# Substitutions in a nanobody directed at a fatty acid binding protein

The target is a fatty acid binding protein, one of a family of small lipid carriers. The site considered here spans a helical segment and nearby strands and loops.

Target sequence: MSLAGTYEYASNENYSEWLSAVGIPAEYVAKMVAAKPVLEVSQNGNVVTIKTVAGDKSFTNTIKLGEESKASLPGGVEYTVSLSQSGNTLKGTWAMGGKSGDACVEVTGSNLIQSMSLGGVKAKRVYNRK

Starting nanobody sequence: QLQLVETGGGLVKPGGSLRLSCVVSGFSISTFPMAWVRQAPGKELEWVSSINAARGITYYEDSVKGRFTISTDNAKNTLYLQMSSLKPEDTAVYYCARAYNYYGEWYFDHWGQGTQVTVSS

In silico complex, binder last:
Amino acid sequence: MSLAGTYEYASNENYSEWLSAVGIPAEYVAKMVAAKPVLEVSQNGNVVTIKTVAGDKSFTNTIKLGEESKASLPGGVEYTVSLSQSGNTLKGTWAMGGKSGDACVEVTGSNLIQSMSLGGVKAKRVYNRK
Amino acid sequence: QLQLVETGGGLVKPGGSLRLSCVVSGFSISTFPMAWVRQAPGKELEWVSSINAARGITYYEDSVKGRFTISTDNAKNTLYLQMSSLKPEDTAVYYCARAYNYYGEWYFDHWGQGTQVTVSS
Repeated sequence: MSLAGTYEYASNENYSEWLSAVGIPAEYVAKMVAAKPVLEVSQNGNVVTIKTVAGDKSFTNTIKLGEESKASLPGGVEYTVSLSQSGNTLKGTWAMGGKSGDACVEVTGSNLIQSMSLGGVKAKRVYNRK
Repeated sequence: QLQLVETGGGLVKPGGSLRLSCVVSGFSISTFPMAWVRQAPGKELEWVSSINAARGITYYEDSVKGRFTISTDNAKNTLYLQMSSLKPEDTAVYYCARAYNYYGEWYFDHWGQGTQVTVSS
């Protein structure tokens, strides 16, 4: 089983709460929560590329496993993420503006599950494998 | 408390230059994109330029490309707009704004008070 694939947005838990807690403006939180993007994931060695697609618009995050990588949320809000791979799970931490938390991406046979935390706020985004 | 304070406006002849500054407090300009937006008399707000300082990426409205340069001094948490080859149609109040780009569209959630630029003979 491989991380690579196309994944359609399905659902979330506490995503708006996490976005608010990390300091995303309320107007933009609403737009991010309403979006139903498609993820196009590829991997070449220790480099994982995640392209987020909404209609004819997209942006791409490139994550070097075992290192700190710069990444963006929609809107150009910058954060860093440090992930390592165990099987079909990427696990580690994110950091932005003095805040940090846990990050995880897990791929099952049917889903990609993206998890992130800040303190007591634990958020999840679920995508279906196409 | 977020605060954005613009300075550097004034009266200048066509072909002249000005440098606008925006001192930011309450957040780091390296975490959020920043922008200059202007409003000419009797006109709607017009996006001029944006910068993502963390990625080193700049964006310009077509009519200012080659004449205006957006930049930051991250140590001073200050945004700049260097304007050259100024034209009468550049006359406007210039606002510093915290920005974000949602799939190619620019949005702004915090604004300065503005600084007047007047280009006139």

Each variant's structure and change in binding are computed predictions, not measurements. The starting nanobody, 121 residues long, has no reliable placement on the target. Each variant is made from and compared with the baseline, the best design so far. All substitutions are in the binder, and numbering is sequential along each chain rather than by an antibody scheme.

(1) The CDR3 substitution p.Tyr103Gln scores below the starting design and is dropped. It trades an aromatic ring for a flexible amide, but neither design is placed reliably, so contacts cannot explain the difference.

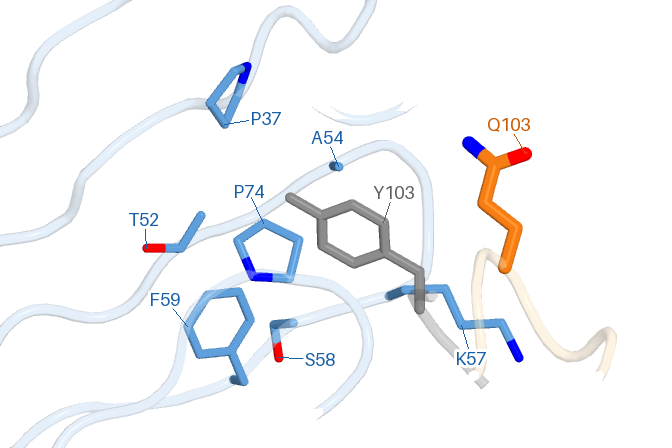
The p.Tyr103Gln substitution near target Ala54, Lys57 and Pro74, with the old side chain gray, the new one orange and target residues blue. The close-ups each come from a single predicted structure, whose polar contacts are dashed; the text counts only contacts that most of the models share.

(2) With p.Tyr102Phe in CDR3, the variant scores far above the baseline and replaces it. The complex is now confidently modelled, with binder Phe102 nestled among target Tyr28, Lys31, Met32, Pro74 and Gly75. Only a hydroxyl is removed, which suggests that this largely nonpolar patch between helix and loop prefers a plain ring.

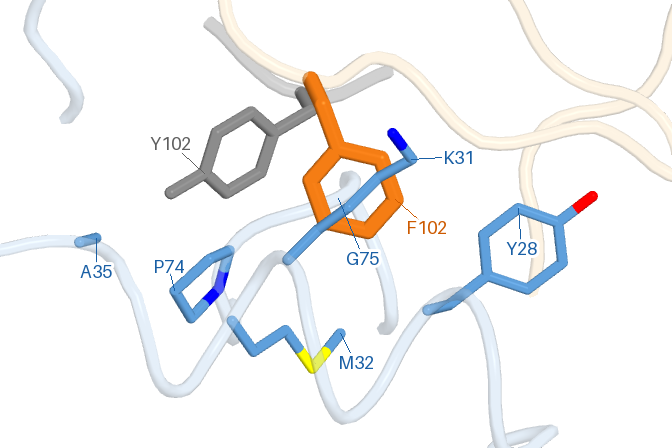
The p.Tyr102Phe substitution among target Tyr28, Lys31, Met32 and Pro74.

(3) Together, p.Pro33Thr in CDR1 and p.Ala54Asn in CDR2 score below the baseline. Binder Thr33 only grazes target Gly76, where proline rested against it. Binder Asn54 keeps alanine's contact with target Glu78 and adds hydrogen bonds to Glu78 and, through its backbone, Lys70. Elsewhere, binder Arg55 shifts its packing from target Glu78 to Ala71, and CDR3 loses contacts with target Tyr28 and Lys31. These losses may outweigh the new bonds, though neither substitution can be blamed alone.

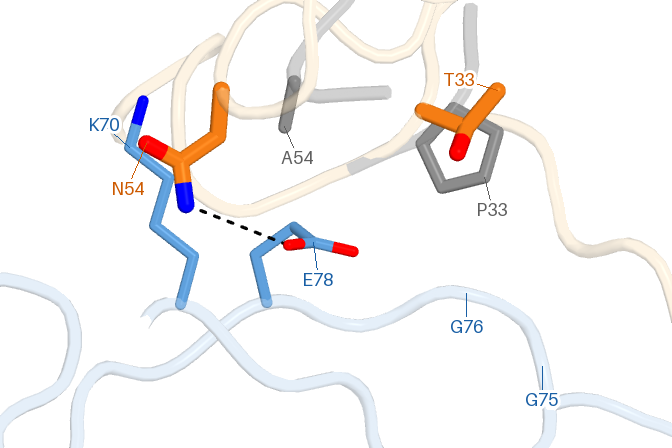
The p.Pro33Thr and p.Ala54Asn substitutions beside target Lys70, Gly76 and Glu78.

(4) The p.Tyr107Lys variant scores far below the baseline. Tyr107 in CDR3 lies against target Tyr28 and Lys31, whereas the lysine variant has no dependable placement. Losing the ring and bringing a positive charge near target Lys31 are both plausible causes.

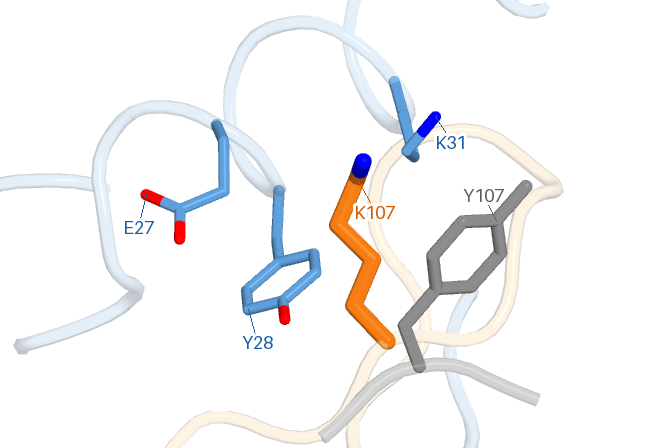
The p.Tyr107Lys substitution overlaid on the baseline pose, with target Glu27, Tyr28 and Lys31.

(5) In CDR1, p.Phe32Leu scores far below the baseline. Binder Phe32 contacts target Val77, and with leucine the binding arrangement becomes uncertain. Hydrophobicity alone seems insufficient, and the ring may be needed to fill space or support the loop.

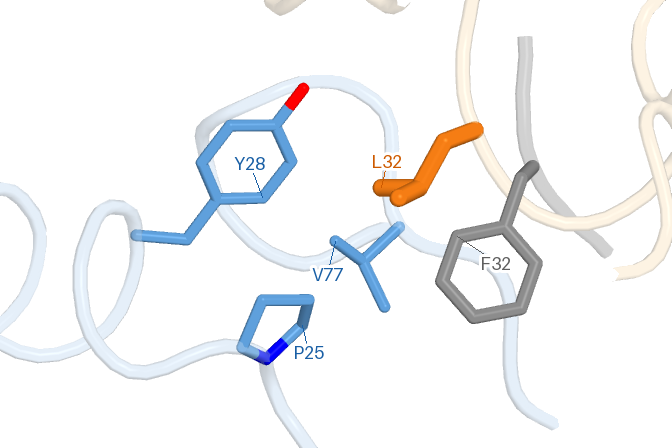
The p.Phe32Leu substitution near target Pro25, Tyr28 and Val77.

(6) Removing a hydroxyl through p.Tyr103Phe gives a variant that scores below the baseline. Both rings sit against target Ala54 and Lys57, so the contacts leave the decline unexplained.

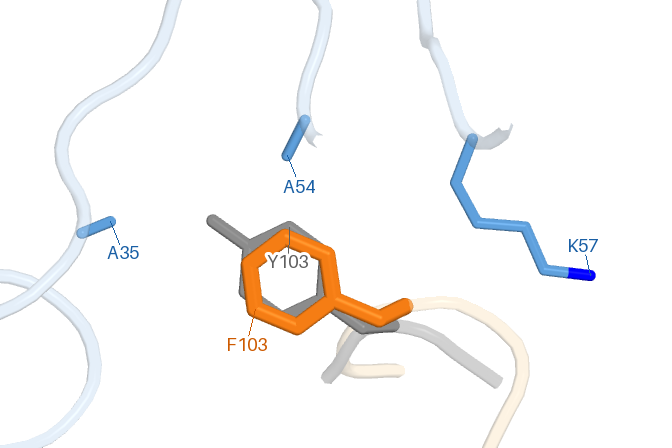
The p.Tyr103Phe substitution beside target Ala35, Ala54 and Lys57.

(7) The CDR3 variant p.Tyr100Phe scores below the baseline. The ring still meets target Pro25, Tyr28 and Val77. Binder Asp109, however, loses contact with target Tyr28, while the backbone of binder Tyr103 gains a hydrogen bond to target Lys57. The hydroxyl may help indirectly by positioning the loop.

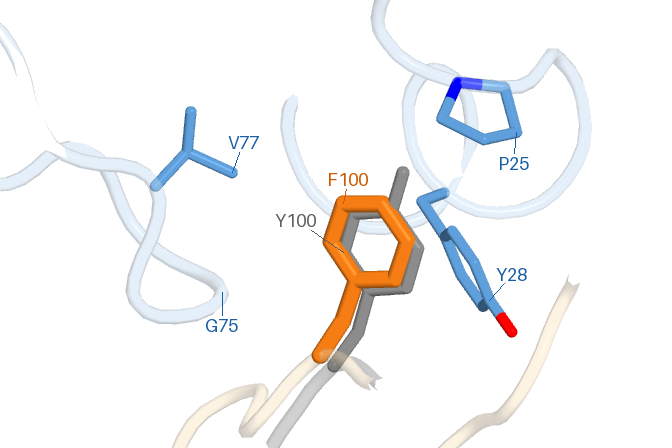
The p.Tyr100Phe substitution among target Pro25, Tyr28 and Val77.

(8) With p.Phe108Val in CDR3, the design scores below the baseline. The backbone of binder Phe108 hydrogen-bonds to target Tyr28, but valine makes no persistent contact. Binder Tyr107 and Asp109 also lose target Tyr28, and binder Phe102 loses target Gly75, although binder Tyr103 gains target Pro74. The smaller, branched side chain probably alters how CDR3 meets the helix.

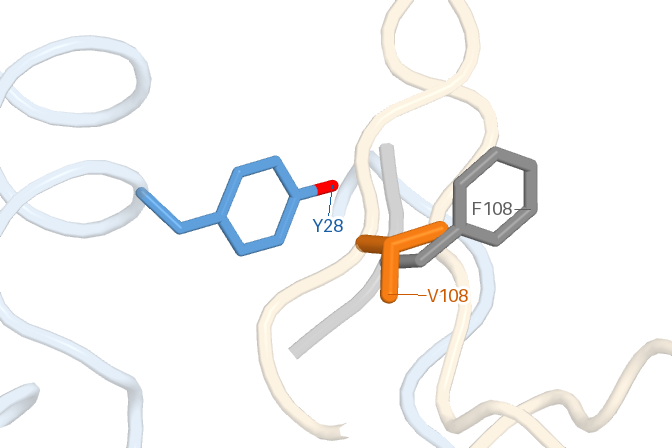
The p.Phe108Val substitution beside target Tyr28.

(9) The substitution p.Tyr100Asn scores far below the baseline. The tyrosine's packing against target Pro25, Tyr28 and Val77 gives way to an uncertain placement. Since phenylalanine costs less here, the large ring appears to matter more than the hydroxyl.

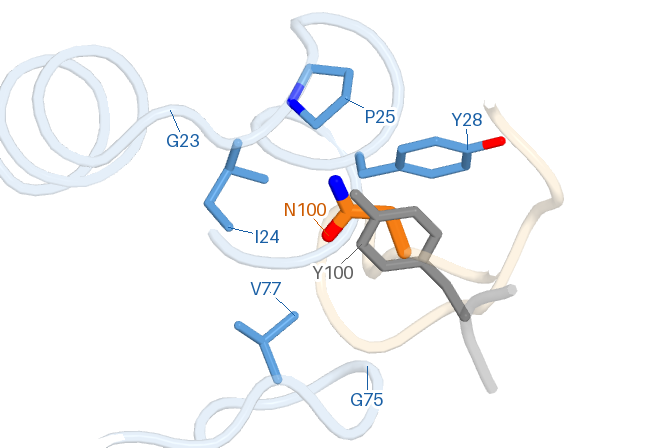
The p.Tyr100Asn substitution overlaid on the baseline pose, with target Pro25, Tyr28 and Val77.

(10) Combining p.Pro33Leu with p.Tyr103Gln scores above the baseline, and both are carried forward alongside Phe102. Binder Leu33 keeps the contact with target Gly76, while binder Gln103 retains target Lys57 and gives up Ala54. These contacts offer no clear reason for the gain. Gln103 alone was unfavorable in variant 1, but that background differed, so the credit cannot be assigned to either substitution.

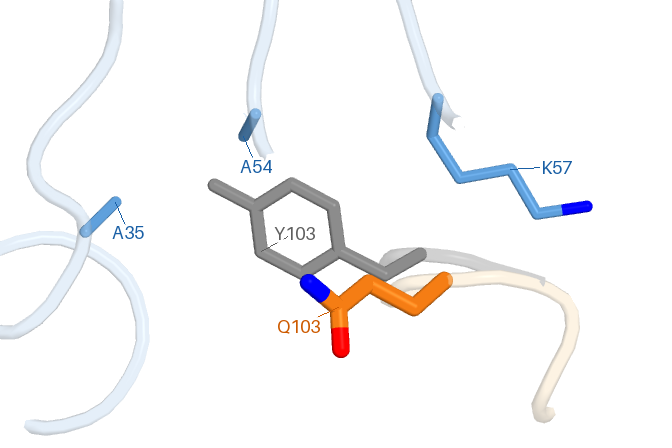
The p.Tyr103Gln substitution near target Ala35, Ala54 and Lys57.

(11) The pair p.Arg55Asp in CDR2 and p.Arg98Ile in CDR3 scores far below the new baseline and cannot be placed with confidence. In the baseline, binder Arg55 forms a salt bridge with target Glu78 and a hydrogen bond to Ser72, whereas binder Arg98 only brushes target Gly23 and Pro25. Aspartate would be expected to repel Glu78, but the loss of Arg98 could also contribute.

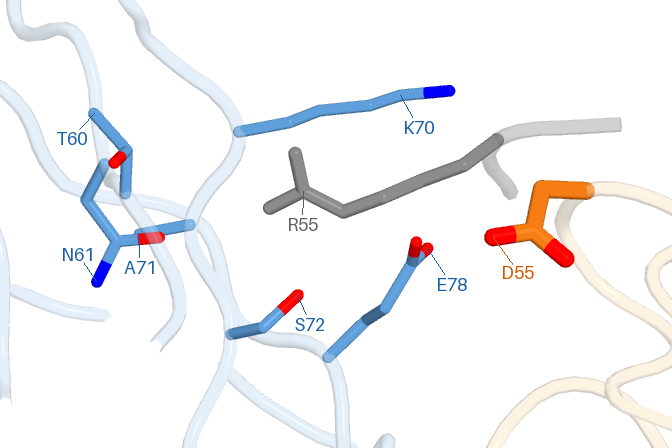
The p.Arg55Asp substitution near target Lys70, Ser72 and Glu78.

(12) In CDR3, p.Asn101Asp scores below the baseline. Both residues make the same backbone-to-backbone hydrogen bond with target Gly75, so the contacts do not account for the result. A charge this close to the interface may be costly to shield from water.

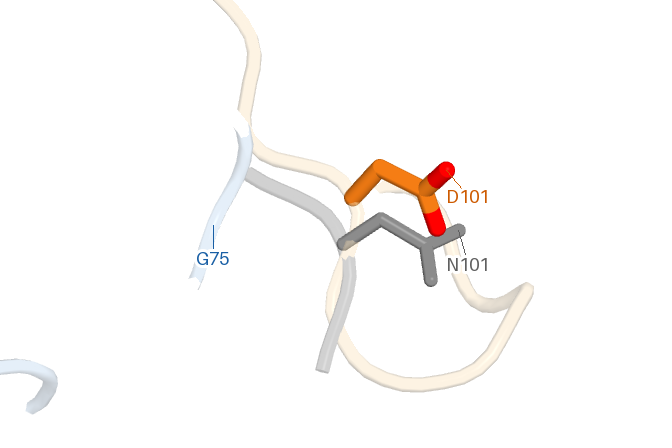
The p.Asn101Asp substitution beside target Gly75.

(13) The p.Phe102Gln variant scores far below the baseline. Without the ring that links target Tyr28, Lys31 and Met32 to Pro74 and Gly75, no reliable complex emerges. A flexible polar amide seems a poor match for this patch.

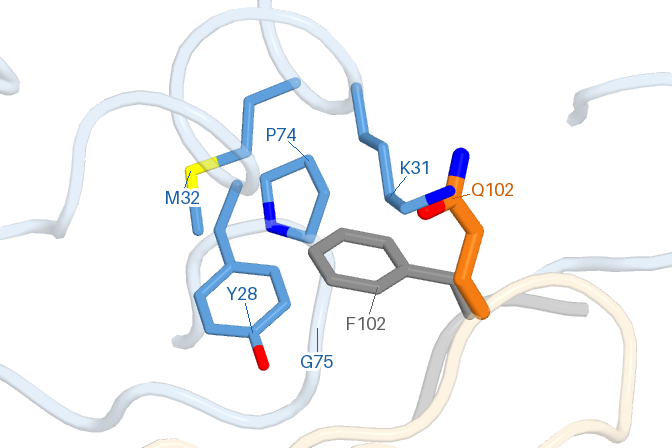
The p.Phe102Gln substitution overlaid on the baseline pose, with target Tyr28, Met32 and Pro74.

(14) Repeated on the current baseline, p.Phe32Leu scores far below it. As in variant 5, replacing the ring that rests on target Val77 leaves the placement uncertain. The preference for phenylalanine holds in both backgrounds.

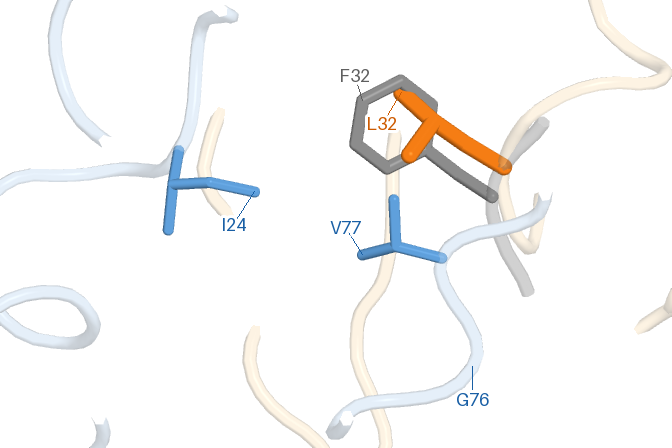
The p.Phe32Leu substitution near target Ile24, Gly76 and Val77.

(15) The CDR1 variant p.Thr31Asn scores far above the baseline and takes its place. Binder Asn31 keeps threonine's backbone-to-backbone hydrogen bond with target Glu78 and its packing against Met96. Its side chain adds hydrogen bonds to the backbone of target Glu78 and Gly97, and neighboring binder Phe32 now reaches target Ile24 and Met96. The amide, which can both donate and accept hydrogen bonds, probably seats CDR1 more snugly.

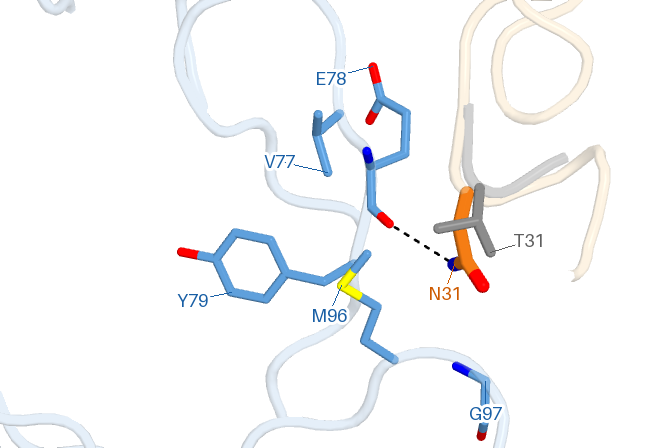
The p.Thr31Asn substitution among target Glu78, Tyr79, Met96 and Gly97.

(16) A variant carrying p.Asn31His and p.Arg55Ala scores far below the baseline, with no trustworthy placement. Histidine puts a bulkier ring in place of the amide that bonds to target Glu78 and Gly97. Alanine cannot reproduce arginine's bonds to target Glu78 and Ser72. Either change, or both, could be responsible.

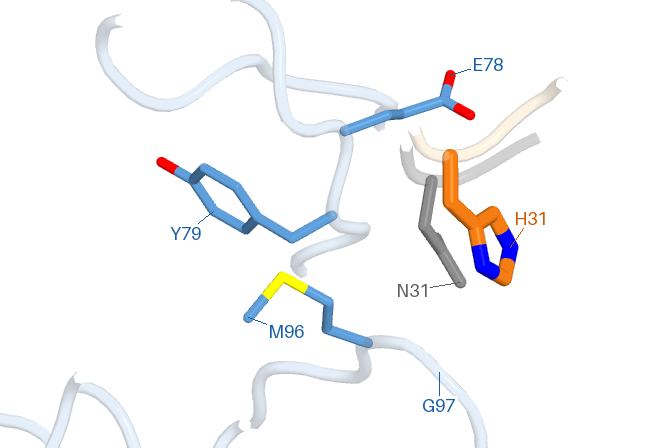
The p.Asn31His substitution near target Glu78, Met96 and Gly97.

(17) The reversion p.Phe102Tyr scores below the baseline. Unlike in the starting design, binder Tyr102 has a defined position, touching target Tyr28, Lys31 and Pro74 and hydrogen-bonding through its backbone to Tyr28. It loses phenylalanine's contacts with target Met32 and Gly75. Binder Phe32 and Asp109 lose target Ile24 and Tyr28, respectively, while binder Tyr100 gains target Pro25. Consistent with variant 2, the hydroxyl appears to hinder the ring's fit.

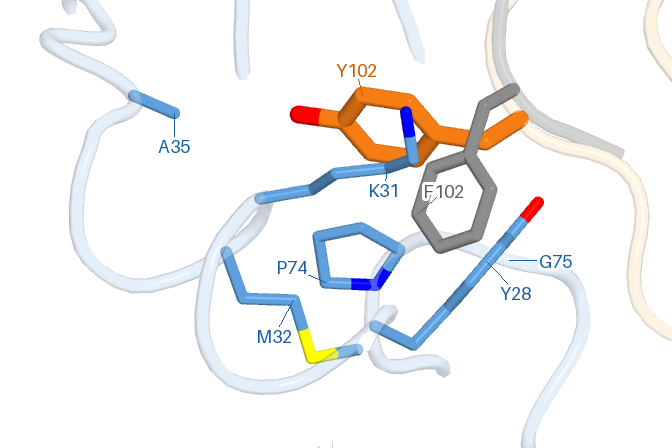
The p.Phe102Tyr substitution among target Tyr28, Lys31, Met32 and Pro74.

The best design overall is variant 15, which carries p.Thr31Asn, p.Pro33Leu, p.Tyr102Phe and p.Tyr103Gln. It scores far above the start, and its interface is predicted with confidence.

Final nanobody sequence: QLQLVETGGGLVKPGGSLRLSCVVSGFSISNFLMAWVRQAPGKELEWVSSINAARGITYYEDSVKGRFTISTDNAKNTLYLQMSSLKPEDTAVYYCARAYNFQGEWYFDHWGQGTQVTVSS

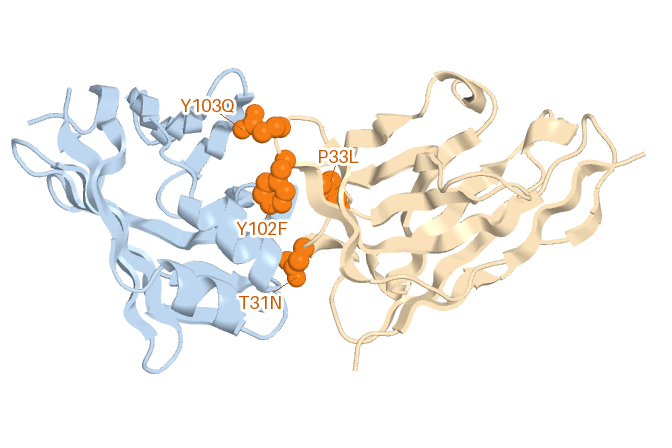
The whole final complex, with the target pale blue, the binder pale orange and side chains that differ from the start as orange spheres.

The predictions favor a binder that presents aromatic rings to the target's helix and adjacent nonpolar surface. Binder position 102 does best with phenylalanine between target Met32 and Pro74, positions 100 and 107 with tyrosine against target Tyr28, and position 32 with phenylalanine on target Val77. Binder Phe108 appears to support this arrangement.

Around target Glu78, the predictions favor polar partners. Asparagine at binder position 31 bonds to the target backbone, and arginine at 55 supplies a complementary charge, although it is never changed alone. Binder Leu33 and Gln103 are supported only as a pair. For predicted binding, the changes to avoid are replacing the rings at 32, 100, 102, 107 or 108 with nonaromatic side chains, and adding a negative charge at 101. Tyrosine and phenylalanine are not interchangeable here: the hydroxyl is favored at 100 and disfavored at 102.